Biochemist: The target is an HU family DNA-binding protein from Pseudomonadota: MVSVAGNAQAHSGTPRSKDLNKSELIADVALKADLTKVEAGNVVEALIEAITESLVKKREVRLVGFGSFTTDVRQVRKGRDPRTGKEIQIKQATVVKFKPGKGLKDAVMGQDQDSQ

The starting minibinder is: SREERYKAVFKILLRLLRRAKRRGDKEGFEFFATALNIIIIGFASESGDEKKVEEMIRMLRKYL

A model of the two together, with the target as the first chain:
Amino acid sequence: MVSVAGNAQAHSGTPRSKDLNKSELIADVALKADLTKVEAGNVVEALIEAITESLVKKREVRLVGFGSFTTDVRQVRKGRDPRTGKEIQIKQATVVKFKPGKGLKDAVMGQDQDSQ
Amino acid sequence: SREERYKAVFKILLRLLRRAKRRGDKEGFEFFATALNIIIIGFASESGDEKKVEEMIRMLRKYL
Repeated sequence: MVSVAGNAQAHSGTPRSKDLNKSELIADVALKADLTKVEAGNVVEALIEAITESLVKKREVRLVGFGSFTTDVRQVRKGRDPRTGKEIQIKQATVVKFKPGKGLKDAVMGQDQDSQ
Repeated sequence: SREERYKAVFKILLRLLRRAKRRGDKEGFEFFATALNIIIIGFASESGDEKKVEEMIRMLRKYL
């Protein structure tokens, strides 16, 4: 986290607008894994694609030490047409969920969850 | 192609798995092993080359 405001306007706290985008993630992966940017890009793209395809097929994707991606069925809540008063039947929608694993949670909160 | 990308990525991740093992990086090793399984599944979904899938599984098992 970059807690220092990178400009004077955002001094009070770290705005989420400085979050890592995909290109920056690829560059960071390349650096940390000692890969070229092309290699890291291929890795990132292939993993995203494989996870996506598994979830399309309703297959859970578990990344040990990180978390899991699952699908769930949710009903979209728009029940009536305001002009006619007739009930609009809204089809259930599949949504994607991510369940963080303990390792990820611990890393984000540091080693000492009790001290917060 | 997607198929060729999966094969290329498999090799890269396998190299990273080996490195994690050499360094005693247990968390990294588990992560890359899981990622490799995901890539094998992705390749199998795109390809009917079951011999290649078996080879990928065998290569991964070699380093476990």

Structural biologist: All structures and outcomes here are computed predictions, with no binding measurements behind them.

Biochemist: Does the Glu30Phe candidate gain or lose affinity for the target?

Structural biologist: Neither; predicted affinity is about the same. Glu30, in the binder's second helix, rests against target Val64, whereas phenylalanine finds no steady partner. That contact seems dispensable, and the starting design remains the parent sequence.

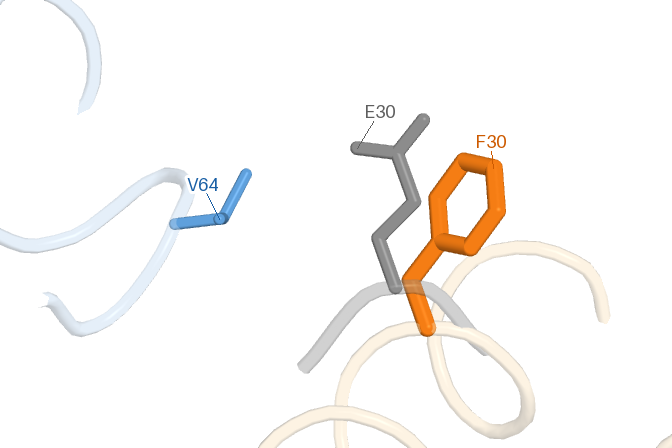
Glu30Phe beside target Val64, with the old side chain gray, the new one orange and the target residue blue. The close-ups each come from a single predicted structure, whose polar contacts are dashed; the description keeps to bonds found in a majority of the models.

Biochemist: Is Arg19Trp tolerated without loss of affinity?

Structural biologist: No, predicted affinity falls. Arg19, in the binder's first helix, hydrogen-bonds to the backbone of target Ala33. With tryptophan, the binder cannot be placed reliably, perhaps because a rigid ring cannot match arginine's flexible reach.

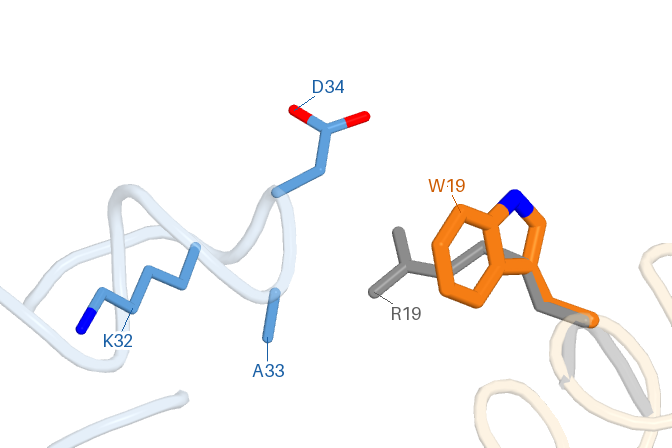
Arg19Trp laid onto the parent's pose, near target Lys32, Ala33 and Asp34.

Biochemist: Does Val9Met help or hurt?

Structural biologist: It hurts predicted binding. Binder Val9, in the first helix, nestles against target Asn42, Val43 and Ala46. Methionine leaves the binding arrangement uncertain, suggesting too little room for a longer side chain against that target helix.

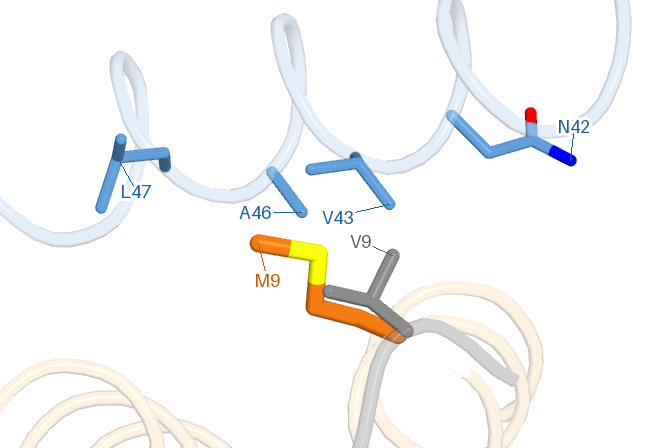
Val9Met with target Asn42, Val43, Ala46 and Leu47.

Biochemist: Predict the effect of Val9Thr on complex formation.

Structural biologist: It is predicted to be essentially unaffected, so the parent sequence stays. Threonine, shaped much like valine, still touches target Val43 and Ala46 and hydrogen-bonds to the Asn42 backbone. Elsewhere, binder Tyr6 gains a hydrogen bond to target Glu53, while binder Arg2 loses its salt bridge to target Glu49. These shifts may cancel.

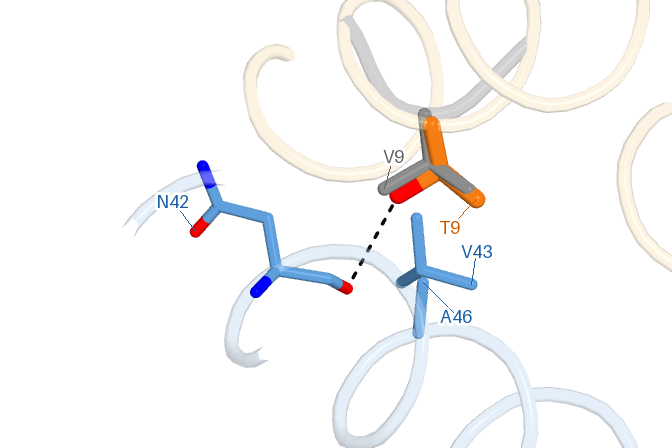
Val9Thr with target Asn42, Val43 and Ala46.

Biochemist: Suppose someone swaps in Arg5Ala/Ile12Arg/Glu30Asp. Is that an upgrade for binding?

Structural biologist: No, a predicted downgrade, with no dependable placement. In the parent sequence, Arg5 lies against target Asn42 and Ala46, Ile12 against target Leu35, Glu39 and Val43, and Glu30 against target Val64. A charge in Ile12's largely nonpolar site could be costly, but the changes cannot be judged separately.

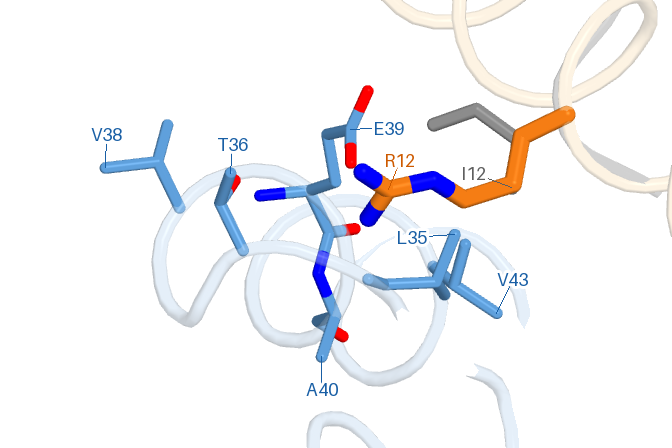
Ile12Arg laid onto the parent's pose, near target Leu35, Glu39 and Val43.

Biochemist: Estimate whether Ser45Asp improves, impairs or maintains binding.

Structural biologist: It is expected to improve binding. Ser45, in the binder's second helix, hydrogen-bonds to target Lys57. Aspartate forms salt bridges with target Lys57 and Arg59, so its negative charge appears to suit this basic patch. This candidate becomes the parent sequence.

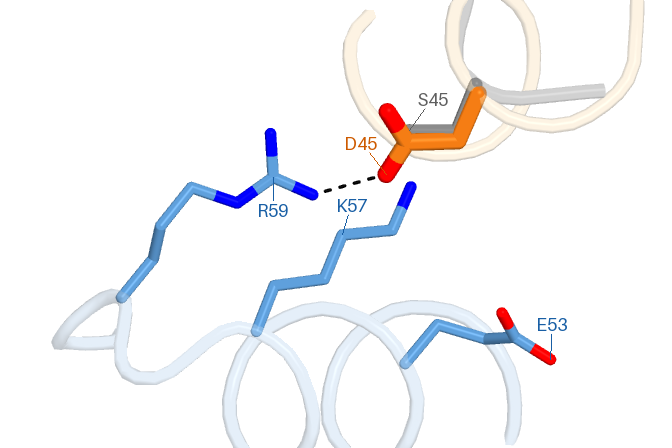
Ser45Asp with target Glu53, Lys57 and Arg59.

Biochemist: Tell me whether Arg2Asn/Ile12His/Phe31Leu gains or loses affinity.

Structural biologist: It loses a great deal of predicted affinity. The binder gives up the Arg2 charge that pairs with target Glu49 and Glu53, puts a polar ring in Ile12's site, and shrinks Phe31, which leans on target Leu63. No convincing complex emerges, and any of these changes could contribute.

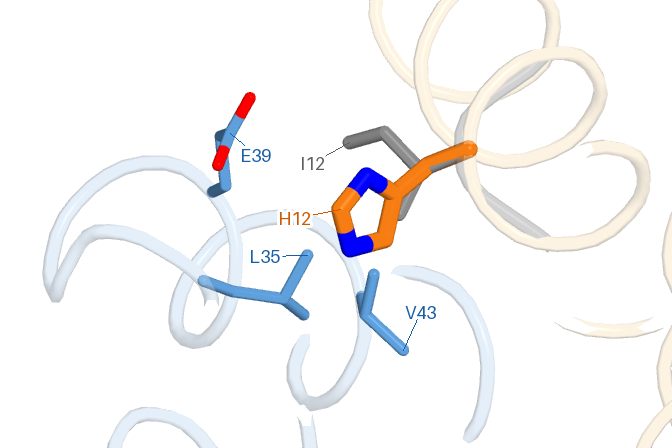
Ile12His laid onto the parent's pose, near target Leu35, Glu39 and Val43.

Biochemist: Can the binder tolerate Ile39Val without losing affinity?

Structural biologist: No, modelled affinity drops. Binder Ile39, in the second helix, sits against target Ala46 and Leu47. Valine, one carbon shorter, only grazes Leu47. Binder Asp45 gains packing with target Lys57, but apparently too little to compensate.

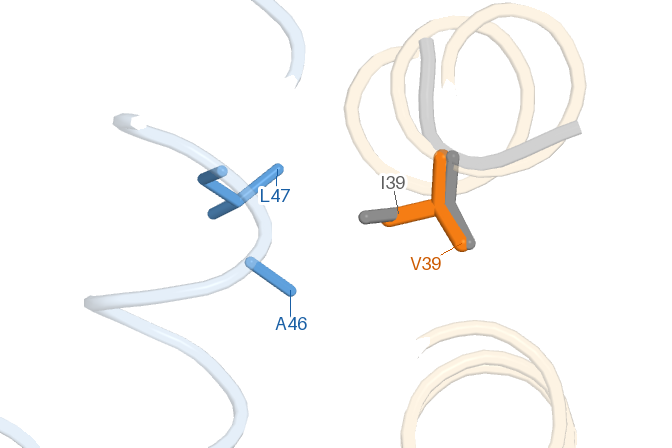
Ile39Val with target Ala46 and Leu47.

Biochemist: Does Thr34Leu help or hurt?

Structural biologist: It is predicted to hurt. Thr34, in the binder's second helix, touches target Leu63. Leucine reaches target Arg62 as well, but binder Tyr6 loses its packing with target Ala50, and binder Ile38 with target Leu63. The extra bulk may prop the surfaces apart.

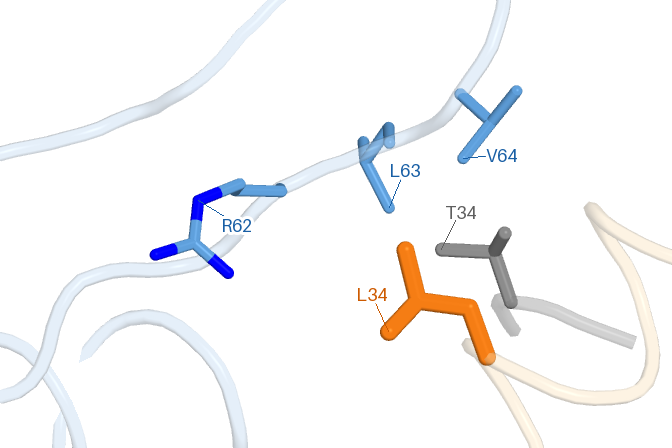
Thr34Leu with target Arg62, Leu63 and Val64.

Biochemist: What do you predict for complex formation with Arg2Lys/Ile39Phe/Asp45Met?

Structural biologist: It is predicted to be strongly disfavoured, and the binder's position becomes unclear. Lysine keeps the charge facing target Glu49 and Glu53, but phenylalanine may crowd target Ala46 and Leu47, and methionine cannot form salt bridges with target Lys57 and Arg59. Their separate costs are unknown.

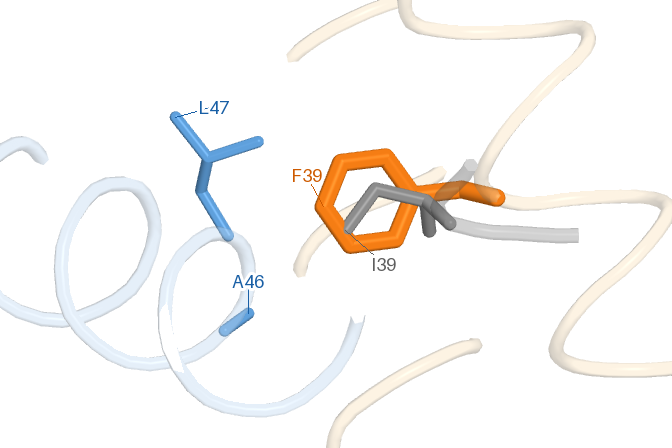
Ile39Phe with target Ala46 and Leu47.

Biochemist: Would swapping in Thr34Phe be an upgrade for binding?

Structural biologist: No, a large predicted downgrade. Threonine fits against target Leu63, whereas phenylalanine yields no trustworthy arrangement. Together with the leucine result, this suggests that the penalty grows with side-chain size.

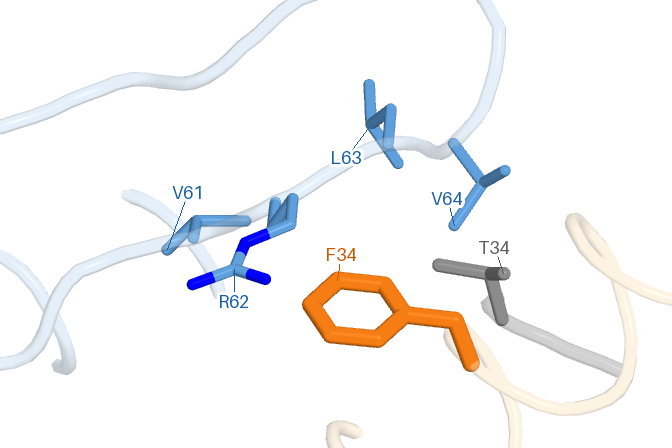
Thr34Phe with target Val61, Arg62, Leu63 and Val64.

Biochemist: Estimate whether Tyr6Trp/Arg15Gln/Arg19Lys improves, impairs or maintains binding.

Structural biologist: It is expected to impair binding. Along the binder's first helix, tryptophan keeps tyrosine's contacts with target Ala46 and Ala50 and adds Glu49. However, glutamine loses the salt bridge to target Glu39, and lysine merely brushes target Ala33 and Asp34, without arginine's backbone hydrogen bond. The polar losses plausibly dominate, though no change is isolated.

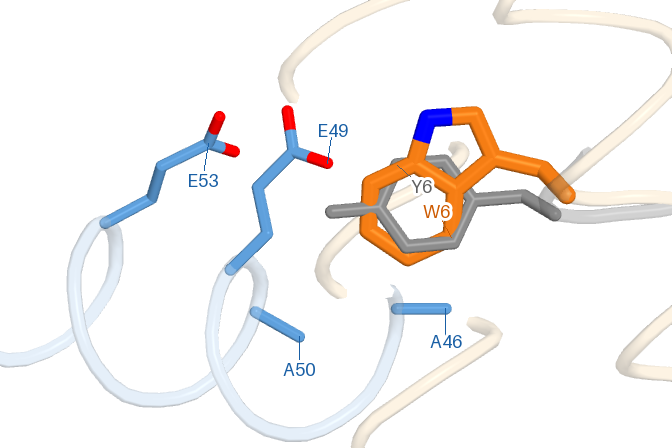
Tyr6Trp with target Ala46, Glu49, Ala50 and Glu53.

Biochemist: Does the Leu16Arg candidate gain or lose affinity?

Structural biologist: Predicted affinity falls sharply. Binder Leu16, in the first helix, covers target Ala33, and with arginine the binder finds no clear seat. A long, charged side chain probably suits that small nonpolar spot poorly.

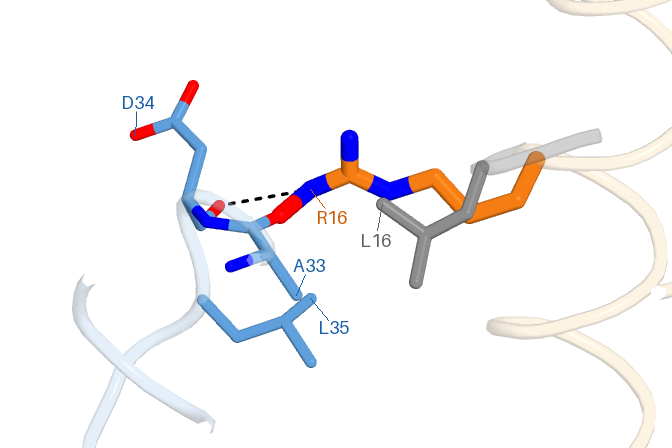
Leu16Arg with target Ala33, Asp34 and Leu35.

Biochemist: Is Arg2Ser/Val9Ala/Ala35Leu tolerated without loss of affinity?

Structural biologist: Yes, and predicted affinity even improves, making this the parent sequence. Binder Ser2 trades arginine's salt bridges for a hydrogen bond to target Glu49, and binder Ala9 touches only target Val43. In the binder's second helix, Leu35 packs against target Leu47, which alanine hardly reaches.

Binder Ala8, Leu13 and Leu16 also gain contact with target Asn42, Val43 and Leu35, respectively, while binder Ile38 loses target Leu63. The first helix may settle closer, but this candidate alone cannot apportion credit.

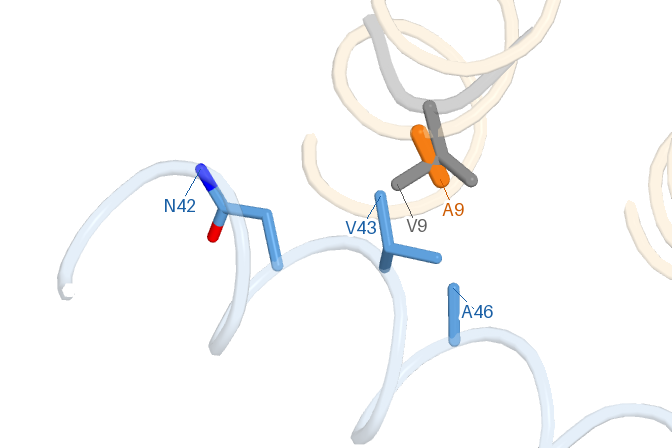
Val9Ala with target Asn42, Val43 and Ala46.

Biochemist: Does Leu35Ala in the binder help or hurt?

Structural biologist: It hurts predicted binding, so leucine stays. Alanine again scarcely reaches target Leu47, although binder Ile38 regains target Leu63. This reversal isolates binder position 35 and suggests that leucine contributes by filling nonpolar space there.

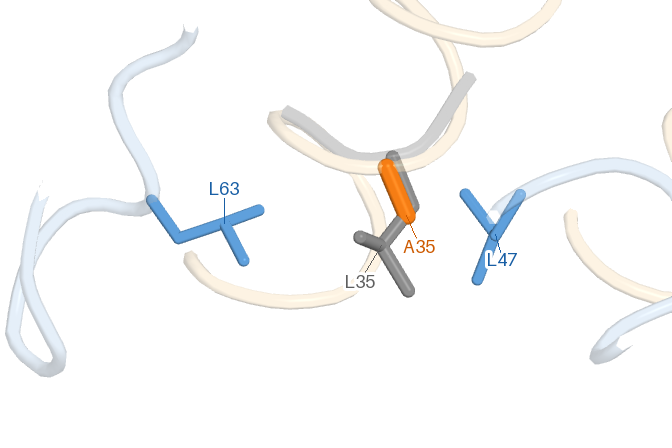
Binder Leu35Ala with target Leu47 and Leu63.

Biochemist: Predict the effect of Thr34Ser on complex formation.

Structural biologist: It is predicted to be favoured, and the change is kept. Where threonine touches target Leu63, serine rests against target Val64 and hydrogen-bonds to its backbone. Binder Phe31, Leu35 and Ile38 all gain packing with target Leu63. Dropping a methyl group probably lets the helix approach that strand, consistent with leucine and phenylalanine faring worse here.

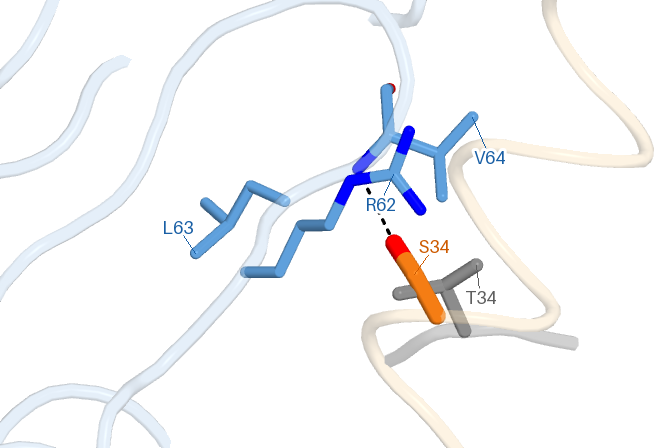
Thr34Ser with target Arg62, Leu63 and Val64.

Biochemist: Which candidate is best overall?

Structural biologist: The one carrying Arg2Ser/Val9Ala/Thr34Ser/Ala35Leu/Ser45Asp ranks far above the start, with a confidently predicted interface. Its sequence is: SSEERYKAAFKILLRLLRRAKRRGDKEGFEFFASLLNIIIIGFADESGDEKKVEEMIRMLRKYL

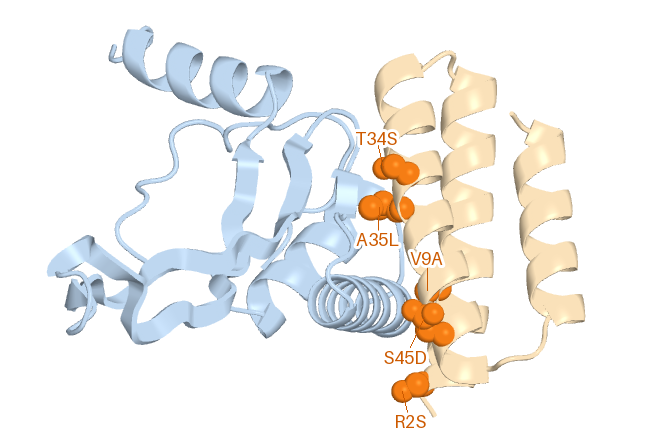
The whole final complex, with the target pale blue, the binder pale orange and side chains that differ from the start as orange spheres.

Biochemist: What does this target want from a binder?

Structural biologist: The predictions favour a closely fitted nonpolar core. On the binder's first helix, Ile12, Leu13 and Leu16 cover the patch formed by target Ala33, Leu35 and Val43, while binder Tyr6 lies over target Ala46 and Ala50. On its second helix, Phe31, Leu35, Ile38 and Ile39 cover the region around target Leu47 and Leu63. Small residues suit the tight spots: serine at binder position 34, and nothing much larger than valine at position 9.

Around that core, the predictions favour complementary polar groups, most clearly binder Asp45 facing target Lys57 and Arg59. Binder Arg19 reaches the backbone of target Ala33, and binder Arg15 pairs with target Glu39, though its separate value is untested.

They argue against bulk at binder positions 9 and 34, arginine at 16, tryptophan at 19, and shortening the nonpolar side chains at 35 and 39.